The binder covers a largely helical face of the eukaryotic 13 kDa ribonucleoprotein-associated protein, together with a loop near that target's N terminus. Leucines and a phenylalanine lie exposed on this surface among charged side chains. The binder is a nanobody with three variable loops, CDR1 to CDR3, and both chains are numbered sequentially, without an antibody numbering scheme.

Target sequence: MSAPNPKAFPLADAALTQQILDVVQQAANLRQLKKGANEATKTLNRGISEFIIMAADCEPIEILLHLPLLCEDKNVPYVFVPSRVALGRACGVSRPVIAASITTNDASAIKTQIYAVKDKIETLLI

Starting nanobody: QVQLQESGGGLVQAGGSLRLSCTVSGRTSSDFLMGWFRQAAGKGREFVAAMDWSSGSAYHTDSVKGRFTISKDSAKNTMYLQMNSLKPEDTAVYYCAHRSLRLDGGRLVAVHNWGQGTQVTVSS

The predicted pose of the binder on its target:
């Protein structure tokens, strides 16, 4: 990991990254998570995404860049975390994950934690 | 300021082909993303395809994958959407989008520009 890729904007700091990964893990346990760039895209088109997580060490990173555009159009918060391996682990899989979507559930047991993360991500965005 | 002009829309029969163009003018960095969205009557705007300008890396939404191809001609500052095997459900106004990051007061912000749209109508 050298200098951050400027295309991976916005990048979460270490504290926010840990908070994001904790919410991702809980969302996976509650079946409120979709993994992969294609699945994330589908949740955005269907209007069921709370926020999108991407990995800044995705190579090439350009395969993710339609997601910021789509999130901006749908007014959905999005953020990069440094490691696709760490994101994969939080998603509960043994492979790297380059993108994930936290899906909407009005009755979710983790709604407060999702909202807290969304608020923090929004401070990183315009 | 970036300005976008779409062209190439029209009426085509199902199974036919059409190529949309979007010409980019004005000041932009070399590092931006271009995209196509569409909006059918009475529906929300739907993502179709996007391409990172510098790398040429492209993404197509599942409903158009294999039928539509986004491409560019850097010398003409023009993006294209080749639409093959058109279906009546592809009928919509198609919009070109440009997204870049800009420093504004020391902060990075995303800047979006949209074209006026071009109508595509696919008859059965």
């Amino acid at each position: 990991m050298s200098a951050p890729n400027p295309k991976a904007f916005p990048l979460a700091d270490a504290a926010l990254t840990q908070q994001i990964l904790d919410v991702v893990q809980q969302a996976a346990n509650l079946r409120q998570l979709k993994k992969g760039a294609n699945e994330a895209t589908k949740t955005l088109n269907r209007g069921i995404s709370e926020f999108i997580i991407m990995a800044a060490d995705c190579e090439p990173i350009e395969i993710l860049l339609h997601l910021p555009l789509l999130c901006e159009d749908k007014n959905v918060p999005y953020v990069f975390v440094p490691s696709r391996v760490a994101l994969g682990r939080a998603c509960g899989v043994s492979r790297p994950v380059i993108a994930a979507s936290i899906t909407t559930n009005d009755a979710s047991a983790i709604k407060t934690q999702i909202y807290a993360v969304k608020d923090k991500i929004e401070t990183l965005l315009i | 300021q970036v300005q976008l002009q779409e062209s190439g829309g029209g009426l085509v029969q199902a199974g036919g082909s059409l190529r949309l163009s979007c010409t980019v003018s004005g000041r932009t960095s070399s590092d931006f993303l271009m995209g196509w969205f569409r909006q059918a009557a009475g529906k929300g705007r739907e993502f179709v395809a996007a391409m990172d300008w510098s790398s040429g890396s492209a993404y197509h939404t599942d409903s158009v994958k294999g039928r539509f191809t986004i491409s560019k001609d850097s010398a003409k500052n023009t993006m294209y959407l080749q639409m093959n095997s058109l279906k009546p459900e592809d009928t919509a106004v198609y919009y070109c989008a440009h997204r870049s990051l800009r420093l504004d007061g020391g902060r990075l912000v995303a800047v979006h520009n949209w074209g006026q749209g071009t109508q595509v109508t696919v008859s059965s």

All structures and effects on binding described here are computed, and none is measured. Each design is made from, and compared with, the template, meaning the best design so far.

The first design, with valine in place of Leu101 in CDR3, ranks lower than the starting nanobody. Either side chain rests against target Phe9, and binder Arg99 and Ala110 even gain contacts, so the contacts do not explain the drop.

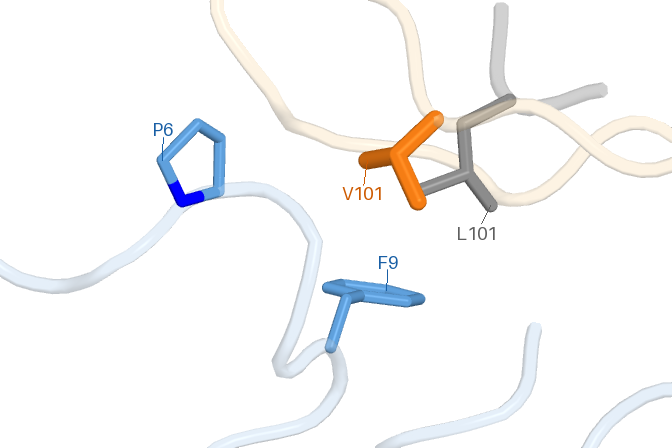
Valine (new, orange) in place of Leu101 (old, gray), with target Pro6 and Phe9 (blue). Only one of the repeated predictions is pictured each time, with dashes for its possible hydrogen bonds; the text goes by what most predictions agree on, which may be fewer bonds.

Proline in place of Ala50 in CDR2, with glutamine in place of Arg107 and proline in place of Leu108 in CDR3, is predicted to impair binding severely. In the template, these positions respectively meet target His66, graze the target's C terminus and touch its Phe9. The variant cannot be placed reliably. The prolines may distort the backbone, but no single mutation can be blamed.

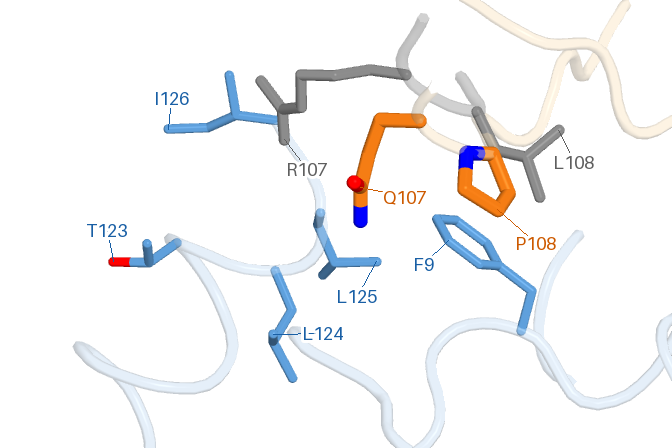
Glutamine and proline in place of Arg107 and Leu108, with target Phe9 and Thr123 to Ile126.

Histidine in place of Asp31 in CDR1 is expected to hurt. The aspartate forms a salt bridge with target Lys7, whereas histidine merely lies against it. Losing the negative charge near this lysine is the likely cost.

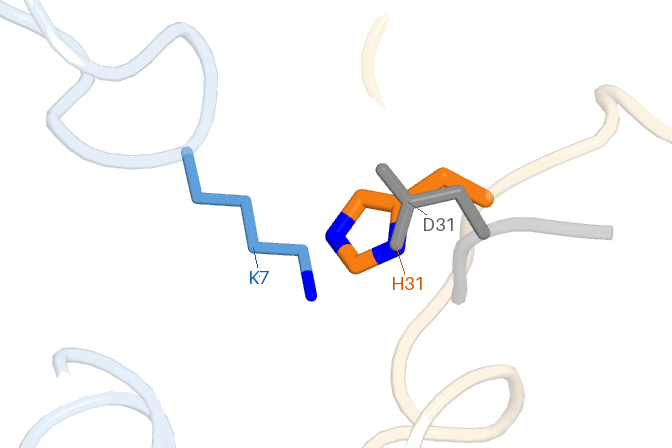
Histidine in place of Asp31, with target Lys7.

Leucine in place of Arg99, isoleucine in place of Val111 and methionine in place of His112, all in CDR3, together rank higher, and this design becomes the template. Arg99 gives up a salt bridge to target Glu72 and a hydrogen bond to target Tyr78, while His112 gives up a hydrogen bond to the same glutamate. Elsewhere, binder Asp62 loses its salt bridge to target Lys42.

Leu99 now covers target Pro68, Leu69 and Glu72, and Met112 joins it on the last two. Position 111 makes no lasting contact before or after. Nonpolar packing around target Leu69 seems to outweigh the lost polar bonds, although this comparison cannot divide the credit among the mutations.

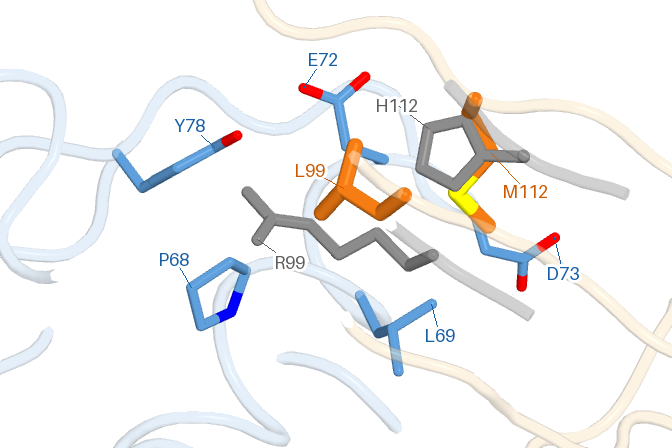
Leucine and methionine in place of Arg99 and His112, with target Pro68, Leu69, Glu72 and Tyr78.

Valine in place of Leu108 in CDR3 is predicted to destabilize the complex greatly. Contact with target Phe9 gives way to a hydrogen bond between the backbones of Val108 and target Ile126. Leucine's extra reach is probably needed to meet the aromatic ring.

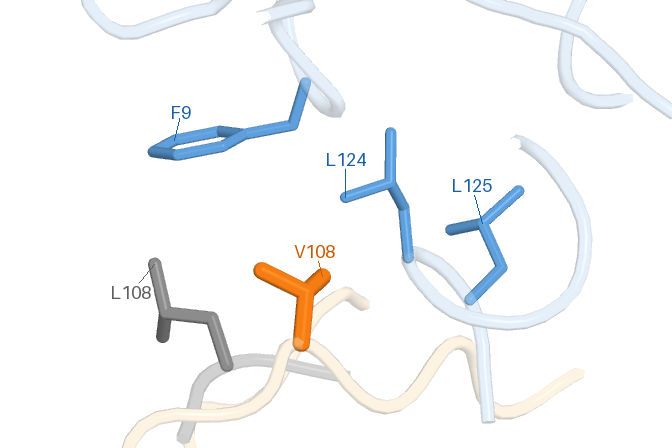
Valine in place of Leu108, with target Phe9, Leu124 and Leu125.

A design with asparagine in place of Ser54 in CDR2, isoleucine in place of Leu99 and glutamine in place of Leu101 ranks far lower. It yields no trustworthy complex. The template's Ser54 hydrogen-bonds to target Lys7, and its two leucines cover target Pro68, Leu69 and Phe9, so disturbing any of these could be responsible.

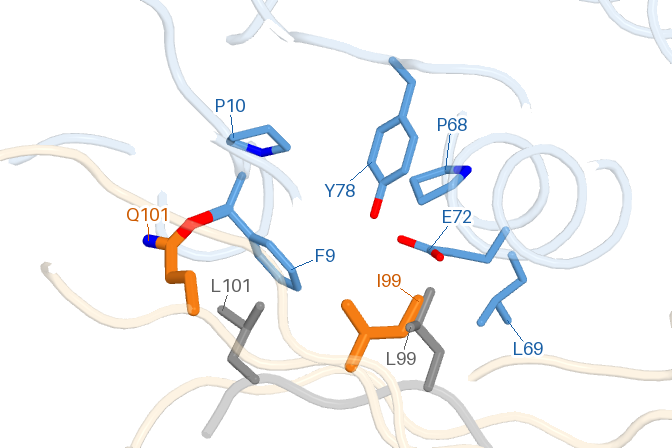
Isoleucine and glutamine in place of Leu99 and Leu101, with target Phe9, Pro68, Leu69 and Glu72.

Aspartate in place of Ser57 in CDR2 is expected to hurt badly. Both residues touch target Glu62, but aspartate brings a negative charge up against another. The likely repulsion may also explain why binder Ser55 loses contact with that glutamate.

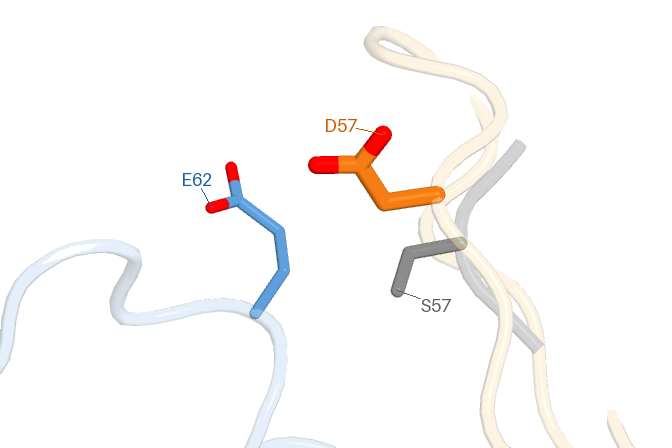
Aspartate in place of Ser57, with target Glu62.

Combining histidine in place of Ser55 in CDR2, isoleucine in place of Leu99 and serine in place of Leu101 is predicted to impair binding sharply. No dependable arrangement emerges to show what becomes of Ser55's contact with target Glu62 or of the leucines' packing. Both designs containing Ile99 fare poorly, but each also puts a polar residue at 101 and alters CDR2, leaving the cause open.

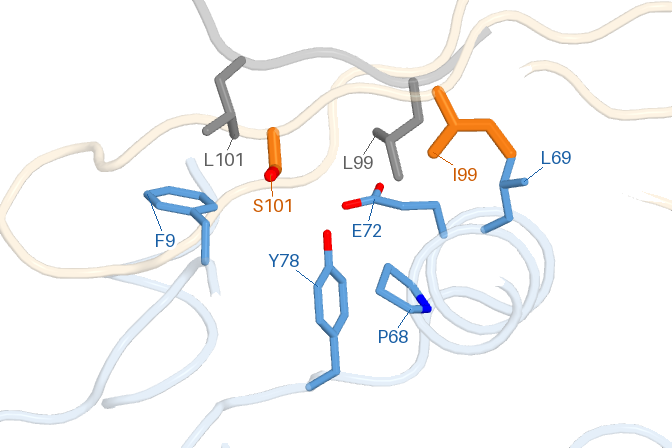
Isoleucine and serine in place of Leu99 and Leu101, laid onto the template's pose, with target Phe9, Pro68, Leu69 and Glu72.

With histidine in place of Met112, restoring the starting residue, the design ranks far lower. Methionine lies across target Leu69 and Glu72, and without it the nanobody's placement becomes uncertain. This reversal isolates one of the earlier CDR3 mutations: alongside Leu99 and Ile111, Met112 matters, plausibly because its flexible, nonpolar chain completes the patch over target Leu69.

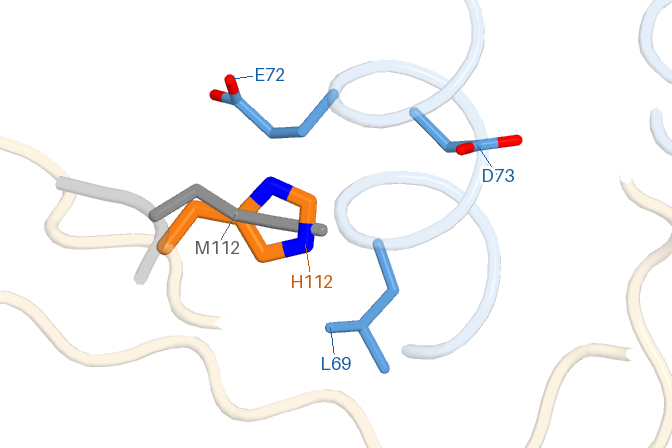
Histidine in place of Met112, with target Leu69, Glu72 and Asp73.

Valine in place of Ser55 is predicted to destabilize the complex substantially. It still touches target Glu62, but binder Ser57 loses that glutamate and binder Asp52 loses target Leu65. A bulkier side chain here may push the rest of CDR2 out of position.

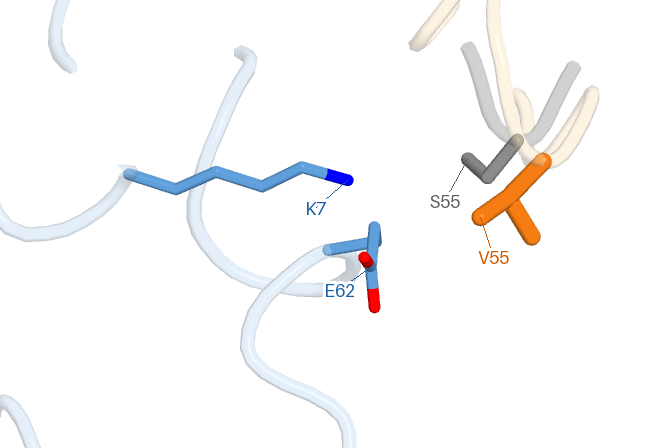
Valine in place of Ser55, with target Lys7 and Glu62.

Asparagine in place of Asp52 in CDR2 ranks far lower. The neutral amide removes a like charge near target Glu62, but forfeits the salt bridge to target Lys7 and the contact with target Leu65. Binder Ser54 also loses its hydrogen bond to that lysine, and binder Arg107 leaves target Ile126. The salt bridge appears to be worth more than relief from repulsion.

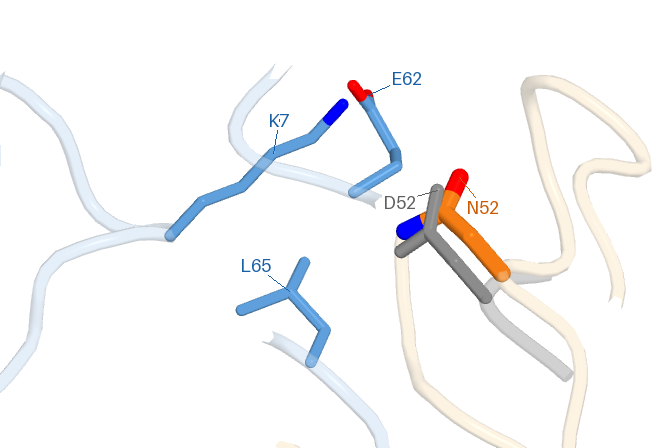
Asparagine in place of Asp52, with target Lys7, Glu62 and Leu65.

Proline in place of Gly35, at the end of CDR1, is expected to hurt severely. The glycine only brushes target Leu69, yet the variant has no reliable position on the target. Proline restricts the backbone and lacks an amide hydrogen, so the damage may lie in the nanobody's own fold.

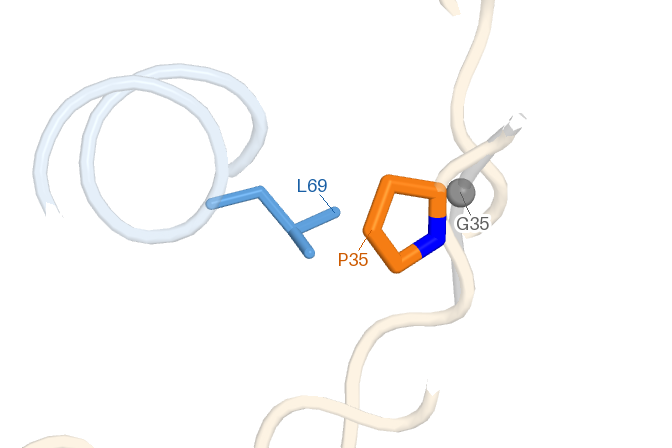
Proline in place of Gly35, laid onto the template's pose, with target Leu69.

Methionine in place of Leu99 is predicted to impair binding. Both meet target Pro68, Leu69 and Glu72, so the contacts alone offer no reason. Leucine may fit more snugly or lose less freedom on burial.

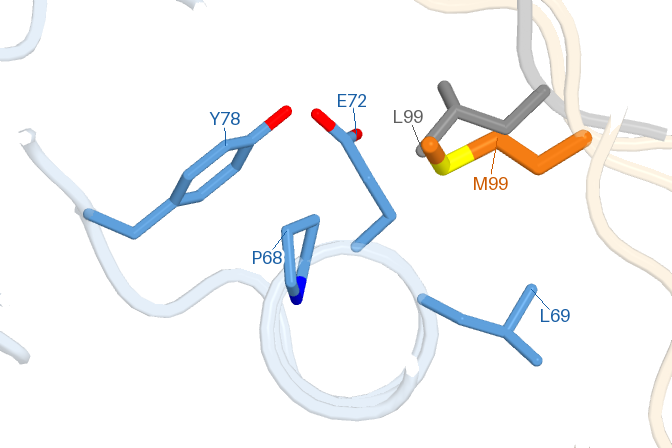
Methionine in place of Leu99, with target Pro68, Leu69, Glu72 and Tyr78.

Valine in place of Leu101, tried on the current template, ranks higher and is carried forward. Valine keeps target Phe9 and adds target Pro4 and Pro6. The wider interface adjusts too: binder Leu33 and Asp52 settle against target Lys7, binder Ala50 shifts from target His66 to Leu65, and some packing on target Leu70 and Glu62 is lost.

The same mutation ranks lower in the starting nanobody. Its effect therefore depends on the changes at binder positions 99, 111 and 112, perhaps because they alter how CDR3 sits.

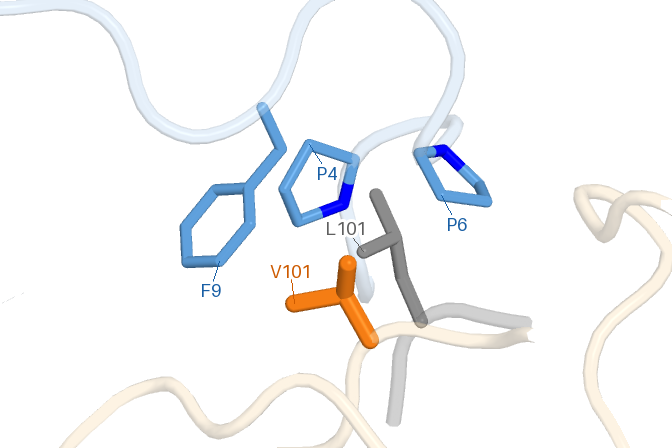
Valine in place of Leu101, with target Pro4, Pro6 and Phe9.

Glutamate in place of Asp31 leaves the ranking essentially unchanged. In this template the aspartate rests on target Asn5, and glutamate keeps that contact while adding a hydrogen bond. The charge is preserved, and a bond that competes with water may add little. Asp31 stays.

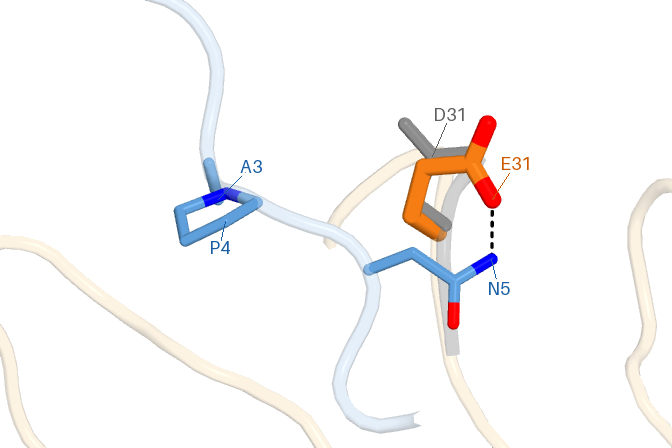
Glutamate in place of Asp31, with target Ala3, Pro4 and Asn5.

Tyrosine in place of Phe32 in CDR1 ranks about level with the template and is not kept. Phenylalanine scarcely reaches target Pro6, and tyrosine finds no consistent partner. Small gains and losses elsewhere appear to cancel.

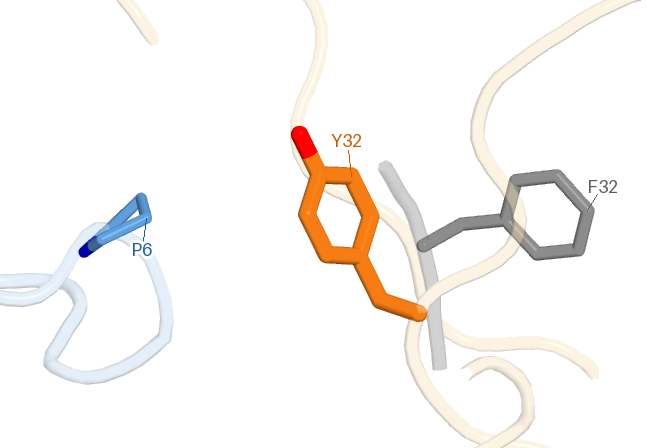
Tyrosine in place of Phe32, with target Pro6.

Tryptophan in place of Leu99 is predicted to destabilize the complex greatly. Leucine now nestles among target Pro6, Pro68, Leu69 and Glu72, whereas the variant gives no credible bound structure. The broad, rigid ring is probably too large for this space.

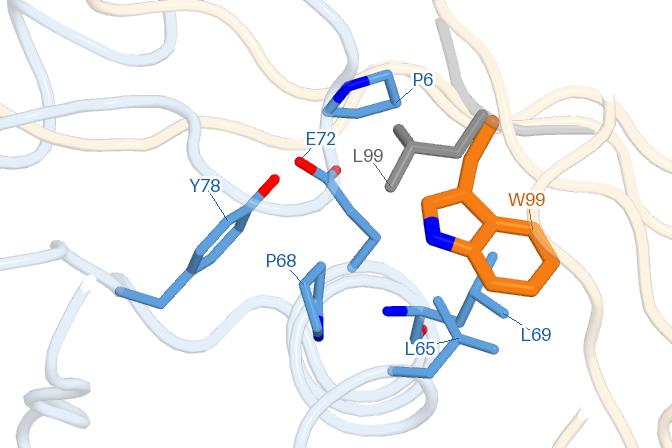
Tryptophan in place of Leu99, laid onto the template's pose, with target Pro6, Pro68, Leu69 and Glu72.

Phenylalanine in place of Ser57 is predicted to improve binding and is kept. Serine's hydrogen bond to target Glu62 disappears, but the ring still lies against that residue and extends to target Ile63. Binder Phe47, Ala50 and Asp52 regain target Leu70, His66 and Glu62, respectively, while some packing on target Lys7 and Leu65 is lost. Unlike aspartate here, phenylalanine adds nonpolar surface without adding charge, which probably accounts for the gain.

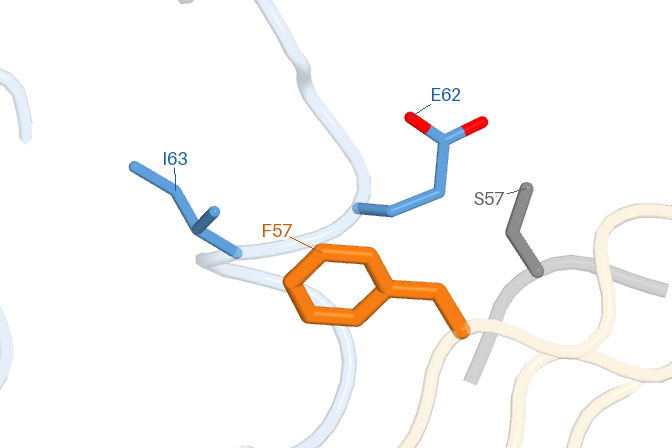
Phenylalanine in place of Ser57, with target Glu62 and Ile63.

This design is the best overall and ranks far higher than the starting nanobody. Its new residues are Phe57, Leu99, Val101, Ile111 and Met112.

Final sequence: QVQLQESGGGLVQAGGSLRLSCTVSGRTSSDFLMGWFRQAAGKGREFVAAMDWSSGFAYHTDSVKGRFTISKDSAKNTMYLQMNSLKPEDTAVYYCAHLSVRLDGGRLVAIMNWGQGTQVTVSS

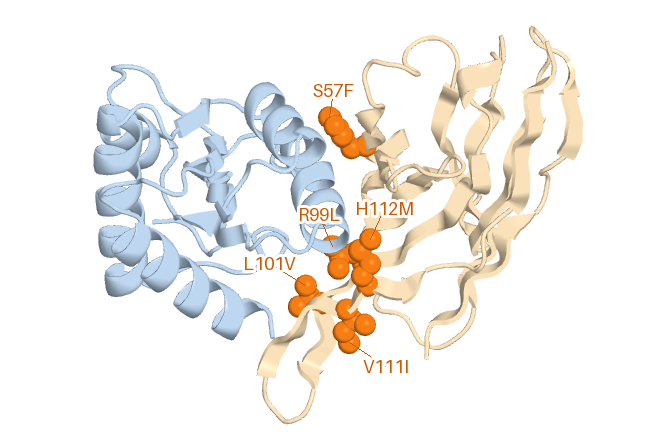
The final complex, with the target pale blue, the binder pale orange and the mutated side chains as orange spheres.

Against this target, the predictions favor a CDR3 with closely fitted nonpolar side chains: Leu99 and Met112 over target Leu69 and Glu72, and Leu108 on target Phe9. Valine at 101 also meets Phe9, but is preferred to leucine only alongside the other CDR3 mutations. In CDR2 they favor a negative Asp52 paired with target Lys7, a small serine at 55, and an aromatic ring at 57 reaching target Ile63. Framework residues Phe37, Arg45 and Phe47 also line the modelled interface, though no mutation tests them.

The predictions disfavor an added negative charge at binder position 57, loss of the charge at 52, histidine at 31 or 112, valine at 55 or 108, methionine or tryptophan at 99, and proline at 35.